# Fitting a nanobody to a CGGC domain-containing protein

How do you cover a greasy patch that is ringed with charges? That is the problem posed by our target, a CGGC domain-containing protein from Eubacteriales. Its helices expose methionine, leucine and alanine, with glutamates, lysines and arginines close by. Burying nonpolar surface is generally favorable, but taking water away from a charge is costly unless something replaces it.

Here is the target: MKIAIVNCLKANGVCTGAACLEAMNRRTKSFAAYEDRDVQLCAFMRCSGCGNMVETDEGMAEKMERLLSMKPDAVHFGKCTEKDGQLCETLRSLKEKLERAGISIVMGTH

And here is the starting nanobody, our binder: QVQLVETGGGSVQAGDSLTLSCAASERISSFNLIGWYRQVPGKEREPVAALFIRFDITNYADSVEGRFTISRDNAKNTMYLRMSSLKPEDTAVYYCAAEFRVDPYRDELYWGQGTQVTVSS

Predicted starting complex, target first:
Amino acid sequence: MKIAIVNCLKANGVCTGAACLEAMNRRTKSFAAYEDRDVQLCAFMRCSGCGNMVETDEGMAEKMERLLSMKPDAVHFGKCTEKDGQLCETLRSLKEKLERAGISIVMGTH
Amino acid sequence: QVQLVETGGGSVQAGDSLTLSCAASERISSFNLIGWYRQVPGKEREPVAALFIRFDITNYADSVEGRFTISRDNAKNTMYLRMSSLKPEDTAVYYCAAEFRVDPYRDELYWGQGTQVTVSS
Repeated sequence: MKIAIVNCLKANGVCTGAACLEAMNRRTKSFAAYEDRDVQLCAFMRCSGCGNMVETDEGMAEKMERLLSMKPDAVHFGKCTEKDGQLCETLRSLKEKLERAGISIVMGTH
Repeated sequence: QVQLVETGGGSVQAGDSLTLSCAASERISSFNLIGWYRQVPGKEREPVAALFIRFDITNYADSVEGRFTISRDNAKNTMYLRMSSLKPEDTAVYYCAAEFRVDPYRDELYWGQGTQVTVSS
């Protein structure tokens, strides 16, 4: 099973990614469904910054291309990607394109 | 503005092959994503196969991987779904779809009318 994790760039000032990686490695939280599965983390990415949509930002488009090339079975969006319980607008566009391509999306990592 | 027209649906026996075609009113190279989706009555429309045009990257649903192939012919403005080793559970209405830039910040998904595929045991 190949998975990827997507996080928010704004959290980068204090977030090491450790909680997401620990949850994945221990099969807890949103990763509990994989408890008896062999899991490969194929990508760990942050967005390119607020307003840098996949439609208009070349960096964000390249991140999406590299993510797709790994053929993930599922993509987990970290809690840091939400504002007031809503996925941030920048990553909403990415999520839409992944869903349209048939890739499973799981909200929350820990 | 974007018009998509599916052809090639029909009734076949399990194990048969069938190729669906989708003619587009825009050049295939102008789309960001092209794809095939299917819907069984009472269920939501589900992705079957997708091709990101810019990246030439495909993705397939697990249930069809190895049996279905998405492709395109840019000269004919047509996308295809080659379906082989068909099973009764592949019975559905198949829709082609394409993602087209409608403004600088948004891509919109346009749909064809659908074509029925029926696979008998």

Nothing here has been assayed: the structures and all effects on binding are a model's predictions. Residues are numbered sequentially along each chain, not by an antibody scheme. Each variant is made from the best design so far, which I call the baseline, and is compared with it.

## The charged rim

Taken alone, the variant with Ala50Phe and Glu99Lys is predicted to bind far less tightly than the baseline. The binder's Glu99, in the CDR3 loop, forms salt bridges with the target's Lys97 and Arg100, while Ala50, in CDR2, rests against target Ala101. Lysine would face two like charges, and phenylalanine could crowd a close fit. The variant cannot be placed reliably on the target, so both explanations are inferences.

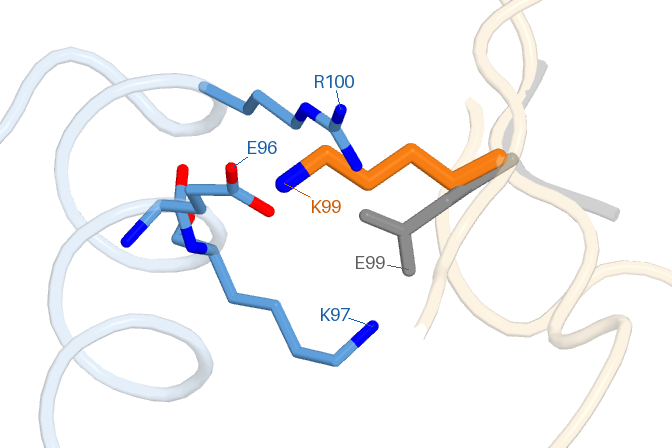
Glu99Lys is overlaid on the baseline pose near target Glu96, Lys97 and Arg100, with the old side chain gray, the new one orange and target residues blue. Dashes in these pictures mark polar contacts in a single prediction; only those that persist from model to model count as bonds in the text.

Combining Leu33Thr, Arg54Gly and Arg101Tyr greatly weakens predicted binding. In the baseline, Leu33 of CDR1 lies against target Arg100, binder Arg54 pairs with target Glu58, and binder Arg101 hydrogen-bonds to the backbone of target Glu55. No dependable pose emerges for the variant. Glycine cannot keep the salt bridge, but we cannot separate that loss from the other changes.

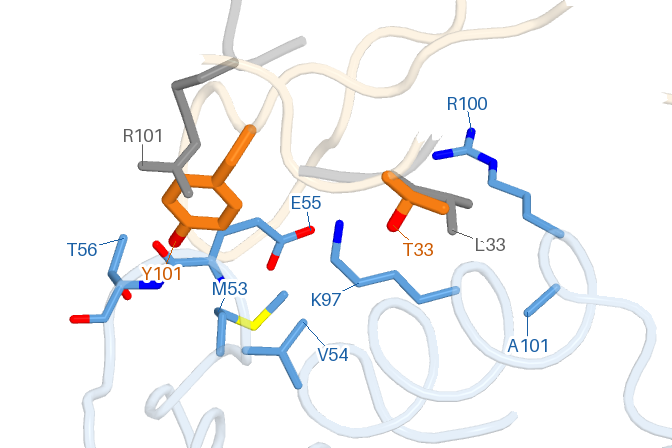
Arg101Tyr and Leu33Thr are overlaid on the baseline pose, with target Glu55, Thr56 and Arg100.

Probably, Leu33Met, Arg54Lys and Arg106Lys leave the binder holding on much less tightly, the model says. These look like mild swaps, and binder Arg106 only grazes target Glu55, yet the pose becomes uncertain. Perhaps the bridge to target Glu58 depends on arginine's reach, or the fit against target Arg100 on leucine's branched shape.

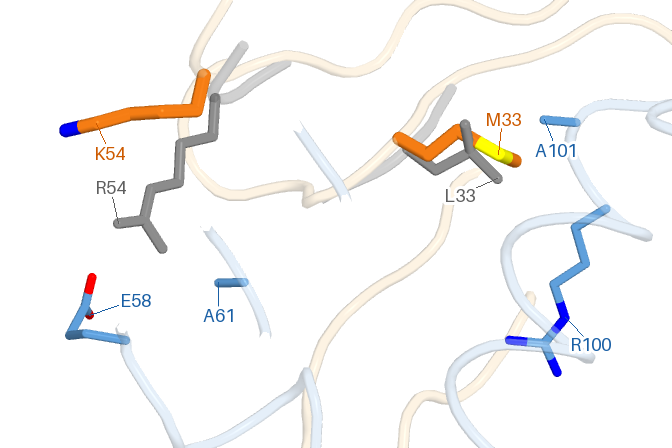
Leu33Met and Arg54Lys appear on the baseline pose, with target Glu58, Ala61, Arg100 and Ala101.

## The nonpolar patch and its borders

Should the binder carry Phe52Asn, Glu99Tyr and Asp107Glu, its affinity is expected to fall steeply. Phe52, in CDR2, sits against the target's Leu68, Lys97 and Ala101, and both binder acids pair with that lysine. We have no trustworthy new pose, but asparagine would offer much less nonpolar surface, and tyrosine cannot replace Glu99's charge.

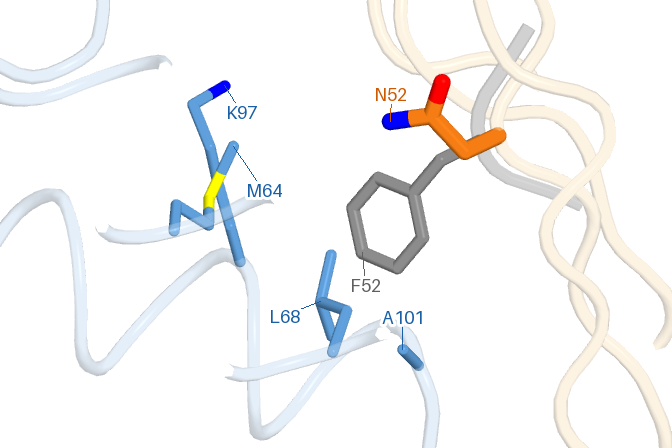
Phe52Asn is set on the baseline pose among target Met64, Leu68, Lys97 and Ala101.

If Asn59His and Arg101Trp are introduced, predicted binding weakens sharply. Both original residues hydrogen-bond to the target's backbone, Asn59 at Ala101 and Arg101 at Glu55. Such bonds demand the right distance and angle, which the rings may fail to supply, although the variant's placement is too uncertain to tell.

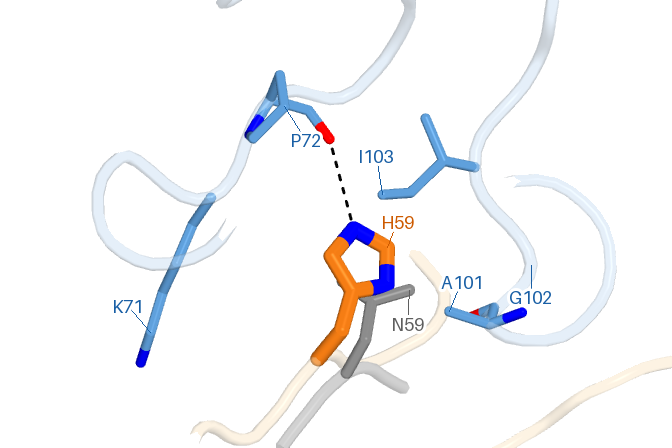
Asn59His is shown with target Lys71, Ala101, Gly102 and Ile103.

The variant with Phe52Tyr, Asp107Glu and Leu109Phe looks, in the model, like a worse binder than the baseline. The pose shifts: binder Tyr52 gains target Met64 but leaves Ala101, and binder Phe55 loses target Met64 and Glu65. Glu107 now pairs with target Arg92 instead of Lys97, but lies near two target acids, Glu55 and Glu96. Phe109 still meets target Arg100. Lost packing and added repulsion may both contribute.

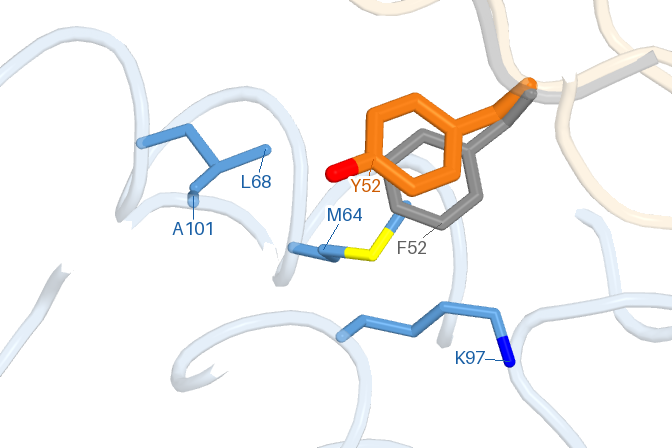
Phe52Tyr is shown near target Met64, Leu68, Lys97 and Ala101, with the old binder overlaid on the new pose.

On its own, the variant with Phe55Tyr and Arg101Phe is predicted to bind far less tightly. The binder's Phe55 covers target Met64, Glu65 and Leu68, where an added hydroxyl might be awkward to bury. Phenylalanine at 101 also lacks arginine's hydrogen-bonding side chain. With no credible pose, either could be responsible.

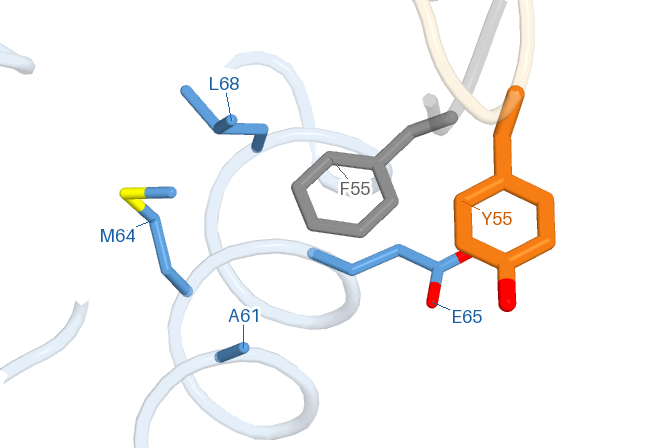
Phe55Tyr is overlaid on the baseline pose beside target Ala61, Met64, Glu65 and Leu68.

## Where CDR3 meets the target

Together, Ala50Ser, Arg101Tyr and Leu109Tyr severely weaken modelled binding. Binder Ala50 and Leu109 offer plain hydrocarbon to target Ala101 and Arg100, and Arg101 holds the backbone of target Glu55. The new hydroxyls may lack partners, but there is no firm placement in which to check.

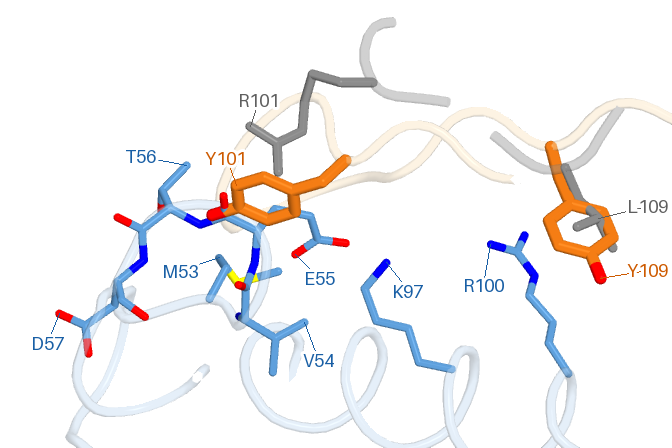
Arg101Tyr and Leu109Tyr appear on the baseline pose, with target Glu55, Thr56, Lys97 and Arg100.

In all likelihood, Leu33Val and Tyr105Ser leave the binder with much lower predicted affinity. Both shorten a side chain that touches the target, Leu33 at Arg100 and Tyr105 at Thr56. The pose is unresolved, plausibly because the smaller residues no longer reach their partners.

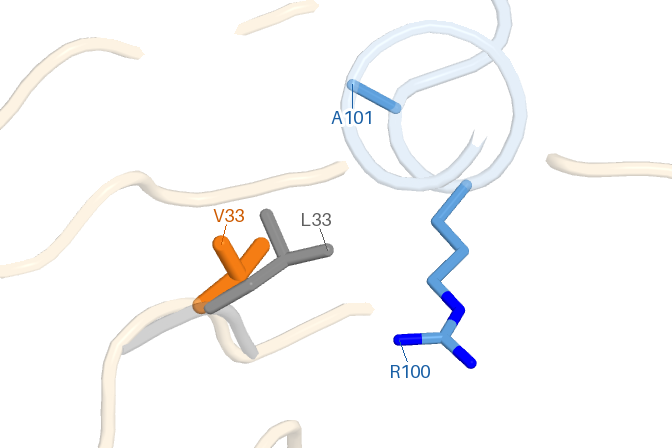
Leu33Val is set on the baseline pose beside target Arg100 and Ala101.

Should the binder carry Thr58Phe, Arg101Tyr and Asp107Asn, its computed affinity falls. Locally, much seems reasonable: Asn107 hydrogen-bonds to target Glu55 and Glu96, and Tyr101 lies against target Glu55 and Thr56. But the pose shifts, binder position 58 loses its backbone hydrogen bond to target Lys71, and Leu33 and Phe52 let go of target Arg100 and Leu68, respectively. Those losses seem to outweigh the gains.

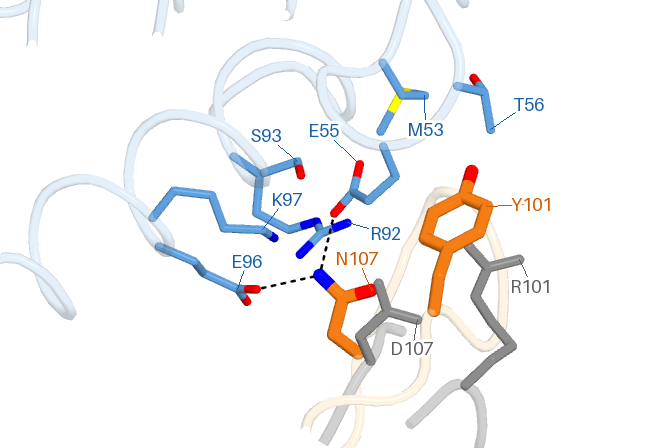
Asp107Asn and Arg101Tyr are shown near target Glu55, Thr56 and Glu96, with the old binder overlaid on the new pose.

If Phe100Ala, Arg101Leu and Asp107Ser are introduced, predicted binding improves. Binder Asp107 has a mixed setting, paired with target Lys97 but close to target Glu55. Serine gives up both the bridge and the repulsion, and hydrogen-bonds to target Arg100. Leu101 stays against Glu55 without the backbone bond, and binder position 100 has no stable contact before or after.

Elsewhere, binder Phe52, Phe55 and Asn59 gain target Met64, Ala61 and Ile103, respectively. Relief of repulsion may help, but the Asn107 variant shows that removing this charge is no guarantee. All three mutations go forward as our new baseline.

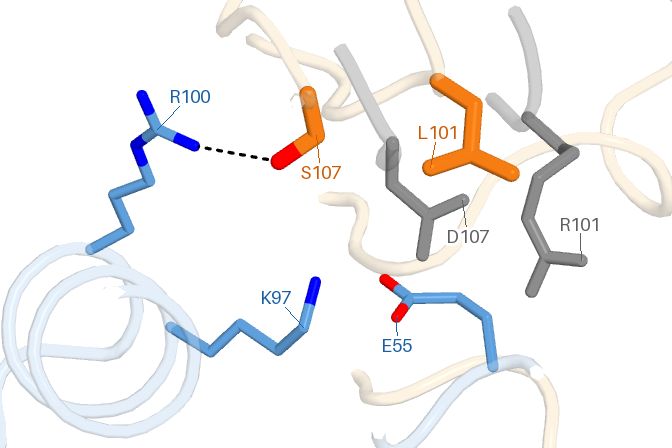
Asp107Ser and Arg101Leu are shown with target Glu55, Lys97 and Arg100.

## CDR1, CDR2 and their neighbors

The variant with Phe55Leu, Asn59Gln and Leu101Ser looks, by prediction, like a far worse binder than this baseline. Binder Phe55 spans target Ala61, Met64, Glu65 and Leu68, and leucine may cover less of them. Glutamine could overshoot the backbone bond to target Ala101, and serine offers little surface to target Glu55. No convincing pose is available to settle the matter.

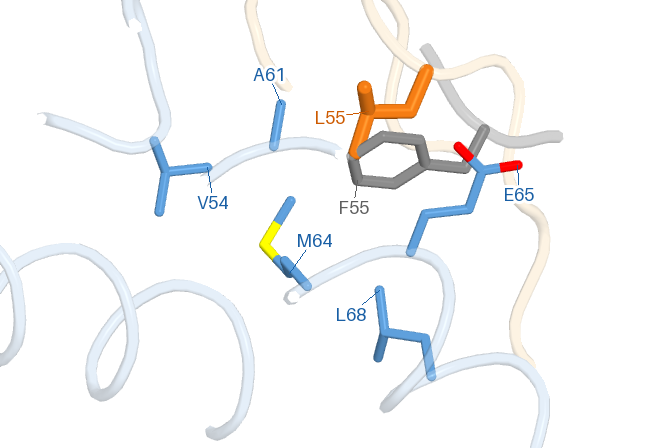
Phe55Leu is shown with target Ala61, Met64, Glu65 and Leu68.

Taken alone, the variant with Asn32Phe and Arg106Tyr is expected to bind more tightly than the baseline. In CDR1, Asn32 hydrogen-bonds to target Glu55, whereas phenylalanine nestles among the target's Val54, Glu55, Met64 and Lys97. In CDR3, Arg106 has no lasting partner, whereas tyrosine leans on target Arg92. Its neighbor Tyr105 gains contact with target Glu89 and a backbone hydrogen bond to Arg92.

Remember that long charged side chains have hydrocarbon stems, which a ring can cover without adding charge. That may be the benefit here, though neither mutation is tried separately. Both join the baseline.

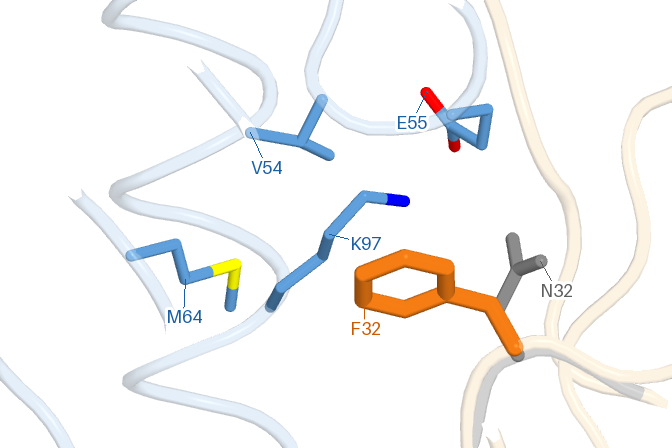
Asn32Phe is shown among target Val54, Glu55, Met64 and Lys97.

Pairing Leu33Lys with Arg54Ser greatly weakens predicted binding. The binder adopts a different pose, with Lys33 only brushing target Glu58 and Ser54 hydrogen-bonding to target Glu65. In the old pose, lysine would sit beside the positive target Arg100, and the salt bridge to Glu58 would be gone. Either could drive the move.

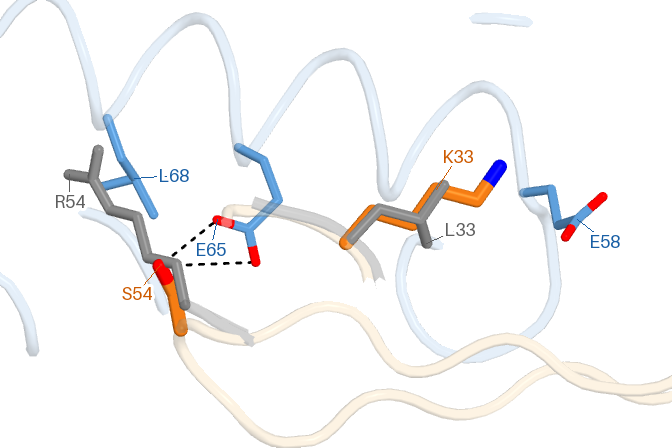
Arg54Ser and Leu33Lys are shown near target Glu58, Glu65 and Leu68, with the old binder overlaid on the new pose.

Probably, Phe32Leu, Pro104Gln and Leu109Phe leave the binder with a much looser grip, according to the model. Leu32 merely skims target Glu55 and Lys97, no longer reaching Val54 or Met64. Binder position 104 stays marginal and Phe109 keeps target Arg100, but Tyr105 loses target Met53 and Glu89. Losing the ring at 32 is a natural suspect, though this variant does not isolate it.

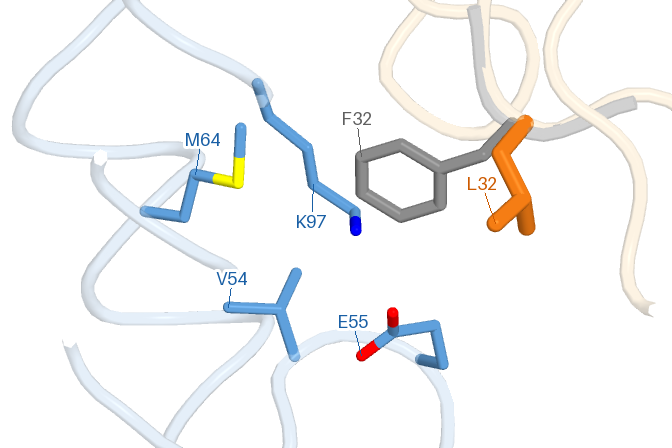
Phe32Leu is shown among target Val54, Glu55, Met64 and Lys97.

Should the binder carry Phe52Met and Phe55His, its modelled affinity drops a long way. Met52 takes over the target residues that Phe55 covers in the baseline, abandoning Lys97 and Ala101. His55 hydrogen-bonds to target Glu65 but leaves Ala61, Met64 and Leu68. The new polar bonds apparently do not repay the lost coverage of the patch.

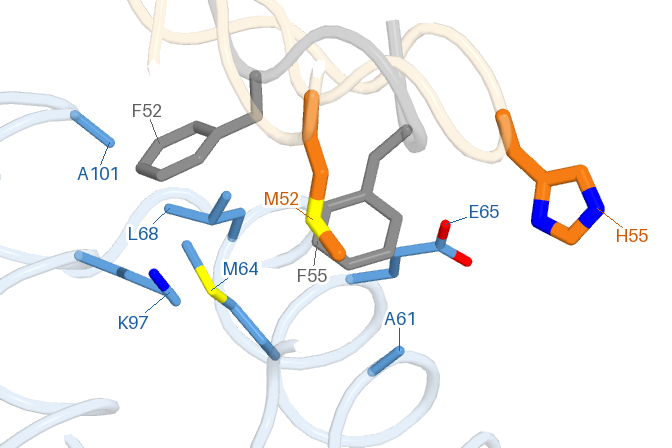
Phe52Met and Phe55His are shown with target Met64, Glu65, Leu68, Lys97 and Ala101.

## Between the target's Glu55 and Arg92

If Phe52Met, Leu101Gly and Ser107Arg are introduced, binding is predicted to weaken drastically. The central ring goes again, glycine removes the side chain resting on target Glu55, and arginine puts a positive charge where serine bonds to target Arg100. Each is a plausible cost, but the new contacts cannot be assigned with confidence.

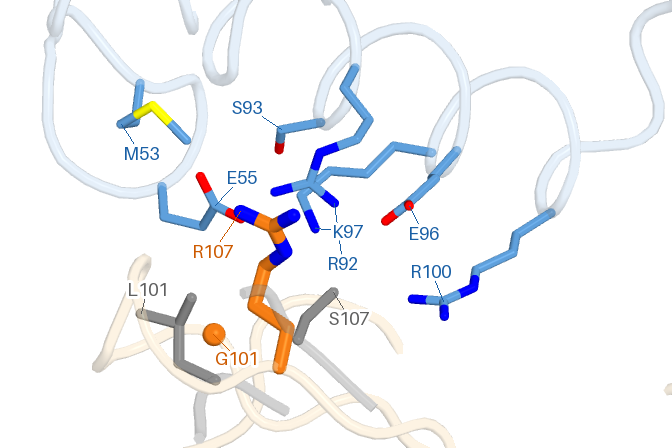
Ser107Arg and Leu101Gly are shown with target Glu55, Arg92, Glu96, Lys97 and Arg100.

The variant with Leu101Glu and Tyr106Asp looks like a worse binder than the baseline in the prediction. Neither acid keeps a steady contact, so their positions' packing on target Glu55 and Arg92 disappears, as does binder Tyr105's backbone bond to Arg92. Glu101 may be repelled by Glu55. And notice that Asp106 forms no salt bridge with Arg92, despite the opposite charge.

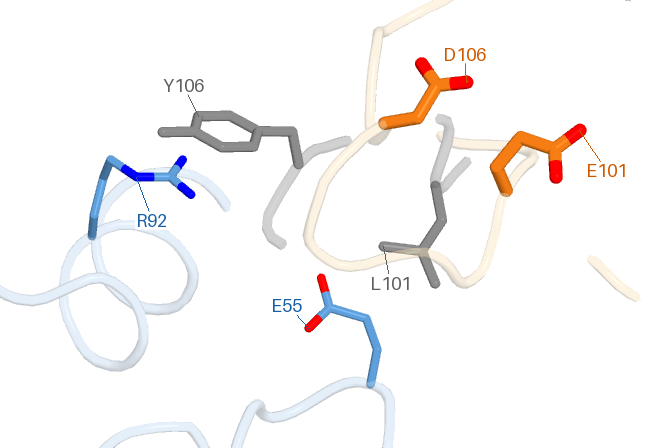
Leu101Glu and Tyr106Asp are shown with target Glu55 and Arg92.

## The whole interface

The best design overall carries Asn32Phe, Phe100Ala, Arg101Leu, Arg106Tyr and Asp107Ser. It is predicted to bind far better than the starting nanobody, and its interface is modelled with confidence.

Here is its sequence: QVQLVETGGGSVQAGDSLTLSCAASERISSFFLIGWYRQVPGKEREPVAALFIRFDITNYADSVEGRFTISRDNAKNTMYLRMSSLKPEDTAVYYCAAEALVDPYYSELYWGQGTQVTVSS

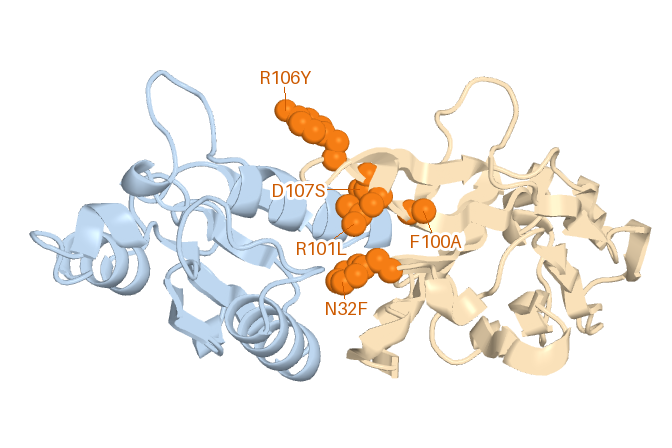
The final complex shows the target in pale blue, the binder in pale orange and the side chains changed from the start as orange spheres.

So what does this target want? The predictions favor phenylalanines at binder positions 32, 52 and 55, gathered around target Met64 and together covering Val54, Leu68 and Lys97. Around them, they favor keeping the binder's matched charges, Arg54 for target Glu58 and Glu99 for target Lys97 and Arg100. The best design also retains leucines at 33 and 109, a small Ala50, and the hydrogen bonds of Tyr37, Thr58 and Asn59. Where CDR3 meets the mixed charges of the rim, uncharged residues fare best: Leu101, Tyr105, Tyr106 and Ser107.

Because the mutations come in groups, these individual preferences remain inferences. With that caution, the predictions argue against shrinking the central rings or making them polar, breaking the bridges from binder positions 54 and 99, and setting a charge beside its like on the target.